Reading a minibinder against a thymidylate kinase-like protein

The surface this binder covers is a group of helices and neighbouring loops on a thymidylate kinase-like domain-containing protein from Pseudomonadota. The binder has 63 residues and three helices.

Target sequence: MTGKLIVITGLDGSGTSSIAEALSARDPGSSVYRTPNSPYDVMRKVIDEQVREESQAAHYLFYLSSVVYASTQIEKLLEKGNVYCVRYLIDTVVSHRAAGLDVDLEYTTSLYSIRKPDLTIMLQLDESVRQDRITVRGKGVLDKLLDDECLRTKFHNEFSRFESDLRVVTNDGNSIEEAVEAALQHMKWDQ

Starting binder: QSLLDLFRGLSREERRQMAEDMFKAFKKAAEKGKEDGVDPDLVEEVLDLFLDAIAEFFDDSRF

In silico complex, binder last:
């Protein structure tokens, strides 16, 4: 029996890893996969620092190739159960569109084939709640970039472009369980 | 649409120059990664994957 690919996306600080782990903990045989993953993840900081402003195209190609690689690994994991994937092709596309590249969400082209998700969950929360969570853990570089309202608006606008592919789950609550239950409702299809 | 659409409209020489610029940027990042203590074998593995992708995307037979 082949598992389903569930992508968890949202702005940094929205709880994507925590929700994915909580869903997997309730789902025997499932796994969590994060992008970029090894070996790509060891270079991510350097690529973001040295390449992003030098060449947006090279920066995009790095992330795209990491998703192509992730897709091949995910296919193997799906043989054992569901895969909860923290960020995927949509994150690469949205972030680079927000940076001005005219790229699109295409899973299969003449150059590559990326496994299309069965479900993409976008975590959403009030900016004030996101800021509170980031303040508790401390702000990293990307968190400080997202303090820019203009950049947050660009990210939001680009995500909304793909809203028909998304199921929104609010993660504002005092407990992760409310968000997990909401996500599970999208996984209980009468389809 | 695709990464090819991003490069559409460039001449053969412009694509070659872009590919060279991308290679130089990534090579510079690879050296920085090694200086920062990233495992050199993993740095080379990622560089090889990236160079293969550049060669495929800028293959003249696609344009």
């Amino acid at each position: 029996m082949t598992g389903k690919l569930i992508v968890i996306t949202g702005l940094d600080g929205s709880g994507t890893s925590s929700i994915a782990e909580a869903l997997s903990a309730r789902d025997p045989g499932s796994s969590v996969y994060r992008t970029p993953n090894s070996p790509y993840d060891v270079m991510r900081k350097v690529i973001d620092e040295q390449v992003r402003e030098e060449s947006q195209a090279a920066h995009y190609l790095f992330y795209l190739s990491s998703v192509v690689y992730a897709s091949t690994q995910i296919e193997k994991l799906l043989e054992k159960g569901n895969v909860y994937c923290v960020r995927y092709l949509i994150d690469t596309v949205v972030s680079h569109r927000a940076a001005g590249l005219d790229v699109d969400l295409e899973y299969t082209t003449s150059l590559y084939s990326i496994r299309k998700p069965d479900l993409t969950i976008m975590l959403q929360l009030d900016e004030s709640v996101r800021q509170d969570r980031i303040t508790v853990r401390g702000k990293g570089v990307l968190d400080k970039l997202l303090d820019d309202e203009c950049l947050r608006t660009k990210f939001h606008n680009e995500f909304s472009r793909f809203e028909s592919d998304l199921r929104v789950v609010t993660n504002d609550g005092n407990s992760i369980e409310e968000a997990v239950e909401a996500a599970l409702q999208h996984m209980k299809w009468d389809q | 649409q695709s990464l090819l659409d991003l490069f559409r409209g460039l001449s053969r020489e412009e694509r070659r120059q872009m590919a060279e610029d991308m290679f130089k940027a990534f090579k510079k990042a690879a050296e920085k990664g090694k200086e920062d203590g990233v495992d050199p074998d993993l740095v080379e593995e990622v560089l090889d994957l990236f160079l293969d992708a550049i060669a495929e995307f800028f293959d003249d037979s696609r344009f």

All structures and outcomes here are computed, with predicted interface quality standing in for measured affinity. Each variant is built on the best design so far, the incumbent, and compared with it. The starting design has no reliably modelled position on the target, so its contacts are unknown.

1. E45G removes a glutamate side chain from the binder's third helix. Is predicted binding stronger or weaker? Weaker. The variant's placement is also uncertain, so contacts cannot explain the loss, though glycine's flexibility may unsettle the helix.

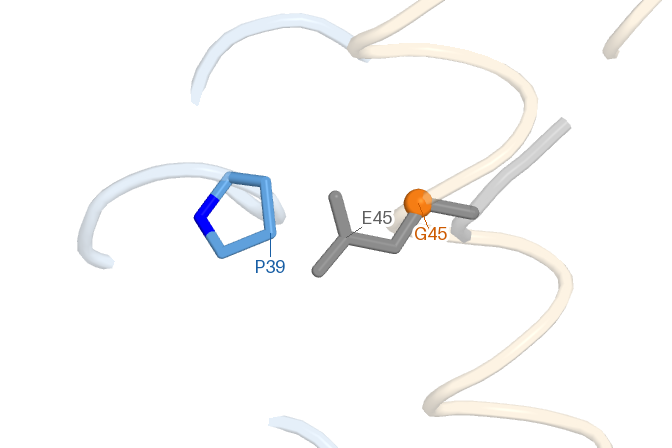
E45G near target P39, with the old side chain in gray, the new one in orange and target residues in blue. Each close-up shows one of several predicted models, with close polar atoms joined by dashes; some don't hold up in repeat predictions, and the text doesn't count them.

2. A29M lengthens a side chain in the binder's second helix, and V46I enlarges one in the third. What does the pair do to predicted binding? It impairs it. There is still no dependable arrangement to inspect, and neither substitution can be blamed individually.

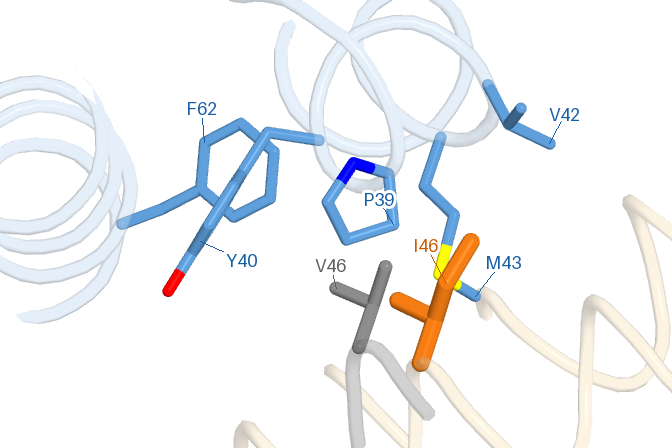
Binder substitution V46I with target P39, Y40, V42, M43 and F62.

3. G33A adds a methyl group to a glycine in the binder's second helix, whose contacts are so far unknown. Does this variant hold the target more tightly? The prediction says yes. The binder now has a defined position, with its A33 grazing target M43 and V46. So light a contact suggests that part of the benefit comes from alanine steadying the helix. G33A joins the incumbent.

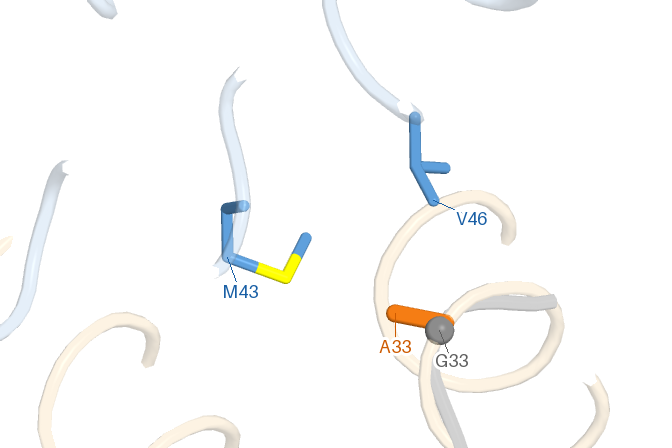
G33A beside target M43 and V46.

4. E45T shortens and neutralises the binder glutamate that rests against target P39. What verdict would you give it? Unfavourable; predicted binding goes down. Threonine still meets P39, and binder I54 even gains contact with target L61, so the contacts leave the decline unexplained. Like glycine, threonine suits a helix less well than glutamate, which may contribute.

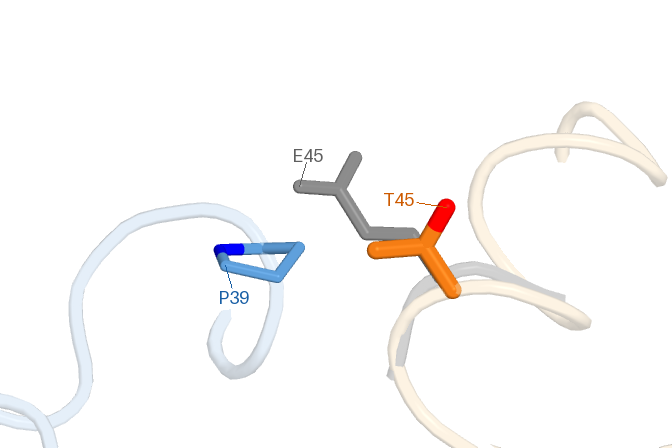
E45T beside target P39.

5. V43M and L49E both alter the third helix, where binder V43 lies against target M43 and binder L49 against target P39, Y40 and Y69. Is this variant expected to bind worse? Yes, far worse. The model can no longer place it reliably. A charge against proline and aromatic rings is plausibly costly, although the longer methionine could also be responsible.

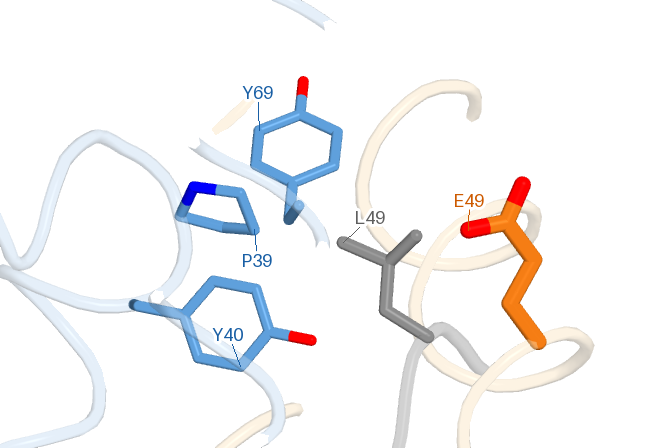
L49E with target P39, Y40 and Y69.

6. A33L and V43L introduce two leucines. Binder A33 brushes target M43 and V46, while binder V43 sits against that same methionine. What happens to the predicted strength of the complex? It falls sharply, and the binder's position becomes uncertain. Two larger side chains may crowd target M43, but their effects cannot be separated.

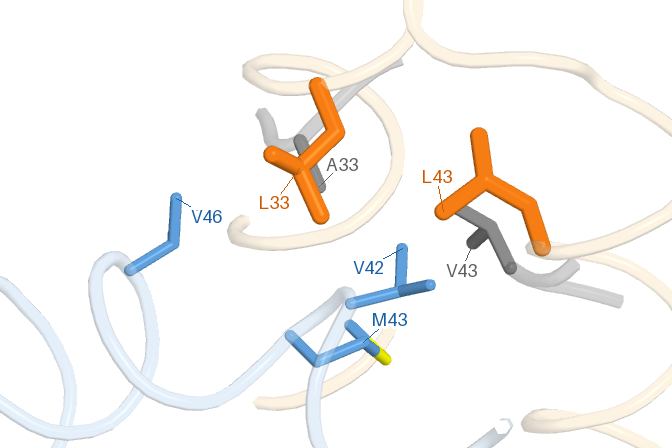
A33L and V43L with target V42, M43 and V46.

7. K32P puts proline in the binder's second helix, replacing a lysine that lies along target V46 and Q50. Stronger or weaker? Much weaker, by prediction, with no settled placement. Proline lacks both lysine's reach and the backbone hydrogen a helix needs, so it probably disturbs the contact and the helix together.

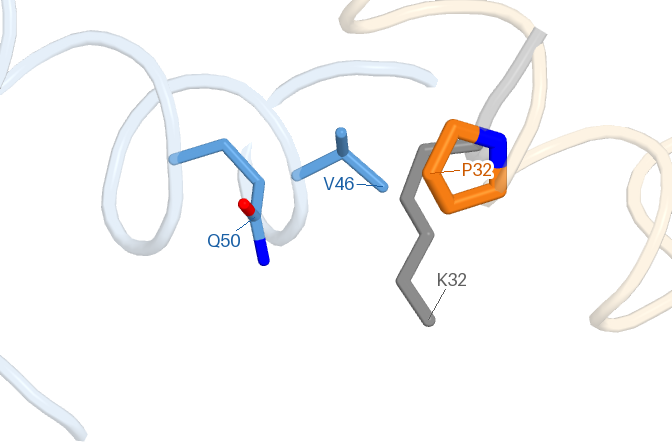
K32P, laid onto the earlier design's pose, with target V46 and Q50.

8. A29F enlarges a binder alanine that skims target M43, V46, I47 and V51, while L49I reshapes the leucine against target P39, Y40 and Y69. How does predicted binding respond? It is severely impaired, and no trustworthy arrangement remains. The ring may be too big for the space, or isoleucine's branch may fit poorly; either could suffice.

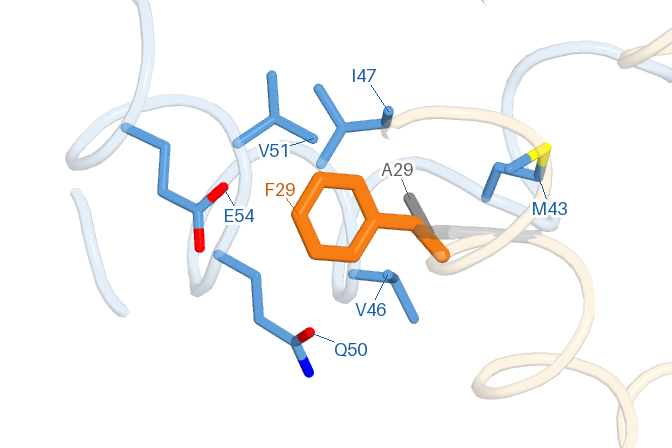
A29F among target M43, V46, I47, Q50, V51 and E54.

9. L3Q changes a first-helix leucine that nestles against target A57, Y60 and V103 and shares a backbone-to-backbone hydrogen bond with target D102. With it comes L42I, where the binder meets target V42. Does the variant hold on more tightly? Seemingly not; its predicted grip loosens and its position is unresolved. Polar glutamine on a nonpolar patch is a reasonable suspect, but the isoleucine is not cleared.

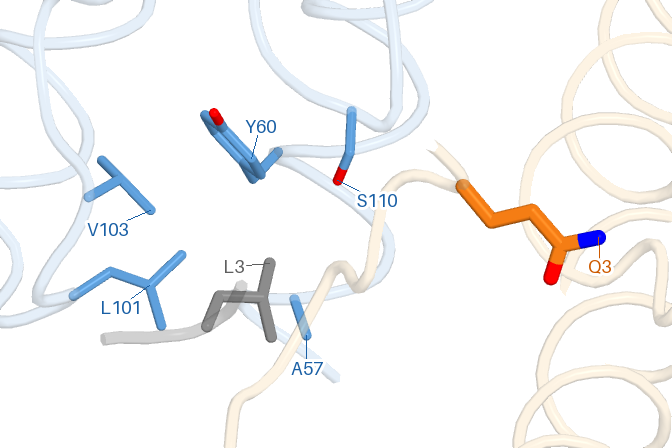
L3Q, laid onto the earlier design's pose, with target A57, Y60, L101, V103 and S110.

10. L49N, on its own, puts a small amide where the binder's leucine meets target P39, Y40 and Y69. What is your verdict? Unfavourable; computed binding drops, and the binder loses its defined placement. Asparagine is shorter and more polar, so it probably covers these rings less well than leucine.

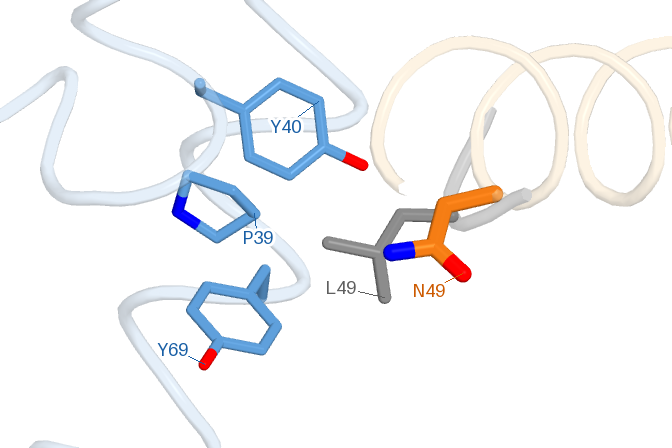
L49N with target P39, Y40 and Y69.

11. S2N replaces a serine in the binder's opening loop, where a hydrogen bond involving backbone links it to target D102. Is this variant expected to bind worse? No, about equally. The asparagine only brushes target V103 and D104, and binder F57 loses contact with target L111. Neither that contact nor the hydrogen bond appears essential. The incumbent keeps its serine.

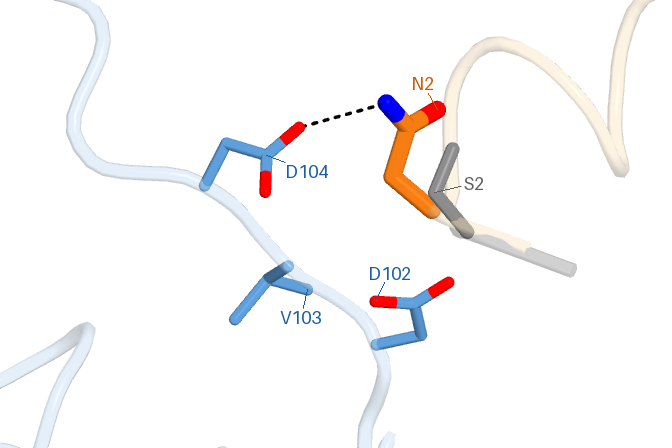
S2N near target D102, V103 and D104.

12. L49F offers an aromatic ring in place of the binder leucine against target P39, Y40 and Y69. What does it do to the modelled complex? It weakens it, leaving the binder's position in doubt. Since both asparagine and phenylalanine fall short, this spot seems to need leucine's size and shape as well as its nonpolar character.

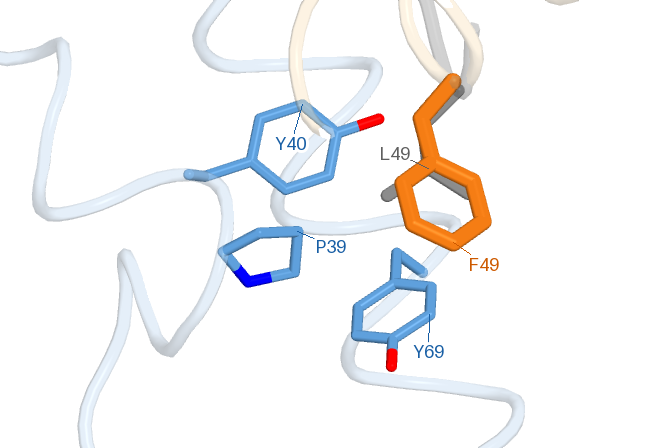
L49F with target P39, Y40 and Y69.

13. R8K swaps a first-helix arginine that lightly touches target S110, and F50W enlarges a third-helix ring lying against target L61 and F62. Is predicted binding stronger or weaker? Neither; about equal. Tryptophan keeps both partners, while lysine makes no consistent contact. Binder F7 gains target A57, and binder F57 loses target L111. The larger ring seems to be accommodated, though opposing effects could cancel. The incumbent stays.

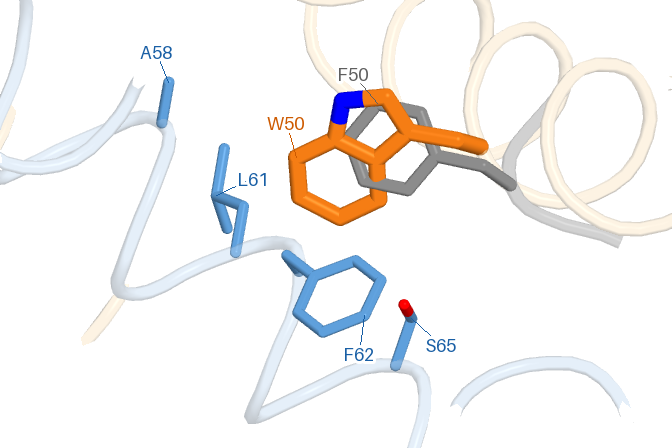
F50W with target A58, L61, F62 and S65.

14. E45Y sets a tyrosine where the binder's glutamate meets target P39. What follows for predicted binding? It is impaired, and the placement becomes unreliable. Glycine, threonine and tyrosine differ greatly in size, yet all trail glutamate. Its charge or its stronger helical preference may matter, though the contacts do not say which.

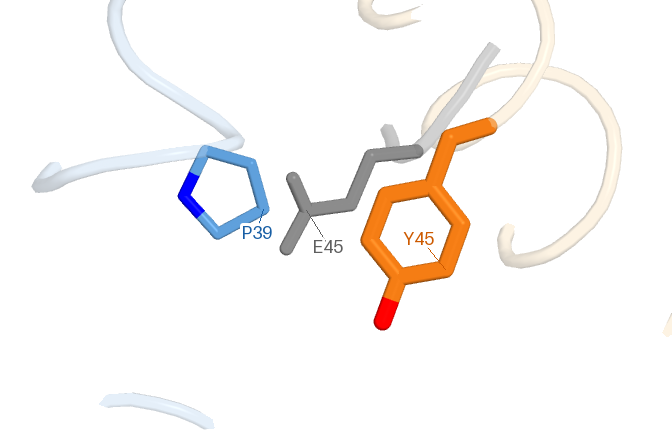
E45Y beside target P39.

15. A25I enlarges a second-helix alanine that only just reaches target V51 and E54. Does the variant hold the target more tightly? Yes, far more tightly in the prediction. Isoleucine settles against target V51 and A58, and binder I54 gains contact with target L61. The added hydrocarbon probably fills a space that alanine leaves open. A25I joins G33A in the incumbent.

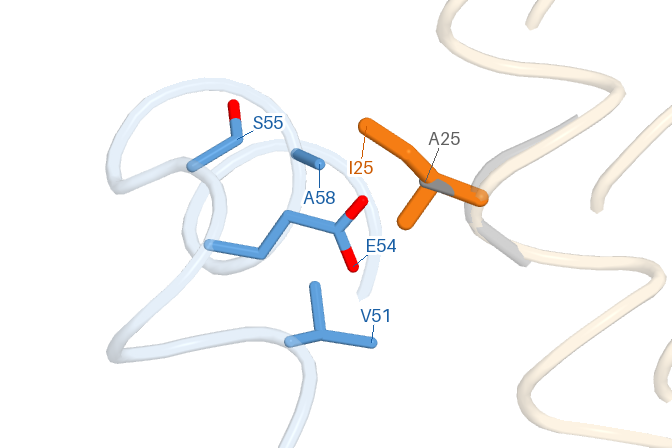
A25I with target V51, E54, S55 and A58.

16. S2T adds a methyl group to a binder serine that now has no consistent target contact. F26V shrinks a second-helix ring that lies against target I47, V51, A58 and F62. What verdict would you give the pair? Favourable; predicted binding goes up. Threonine rests against target D102, and valine keeps only target I47. Binder A30 takes over from binder A33 against target M43, while binder V46 gains target F62 and binder A53 gains target S65. The smaller side chain may let the helices sit closer, but neither substitution earns the credit alone. Both are kept.

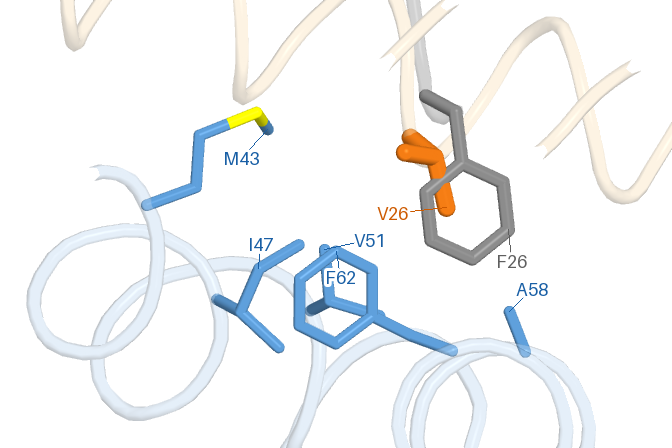
F26V with target M43, I47, V51, A58 and F62.

The best design overall carries S2T, A25I, F26V and G33A. It is predicted to bind far better than the start, with a confidently modelled interface.

Final binder: QTLLDLFRGLSREERRQMAEDMFKIVKKAAEKAKEDGVDPDLVEEVLDLFLDAIAEFFDDSRF

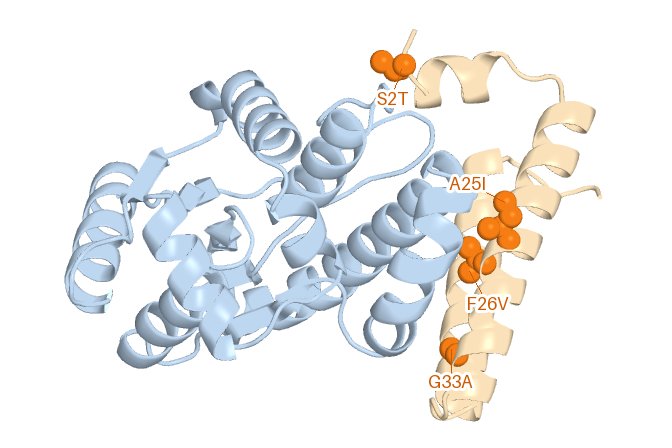
The final complex, with the target in pale blue, the binder in pale orange and side chains that differ from the start as orange spheres.

What the predictions favour on this target is a mostly nonpolar face whose side chains are sized to their places. On the binder's second helix, they favour isoleucine at 25 against target V51 and A58, and alanine over glycine at 33. Valine at 26 is supported only together with threonine at 2. On the third helix, they favour leucine at 49 against target P39, Y40 and Y69, and glutamate at 45 beside target P39.

Other contacts in the final model are not tested individually. Binder F7, M22, F50, F57 and F58 surround target L61, and binder L3 and L4 cover the target's loop residues L101, V103, T109 and L111. Binder K28 forms a salt bridge with target E54, and binder R8 a hydrogen bond with target S110.

The predictions argue against proline at binder position 32, glycine, threonine or tyrosine at 45, and asparagine or phenylalanine at 49. Larger side chains at 29, 33 and 43, and glutamine at 3, also warrant caution, although each appears only in paired substitutions. Extra bulk is favoured where there seems to be a gap to fill, as at 25.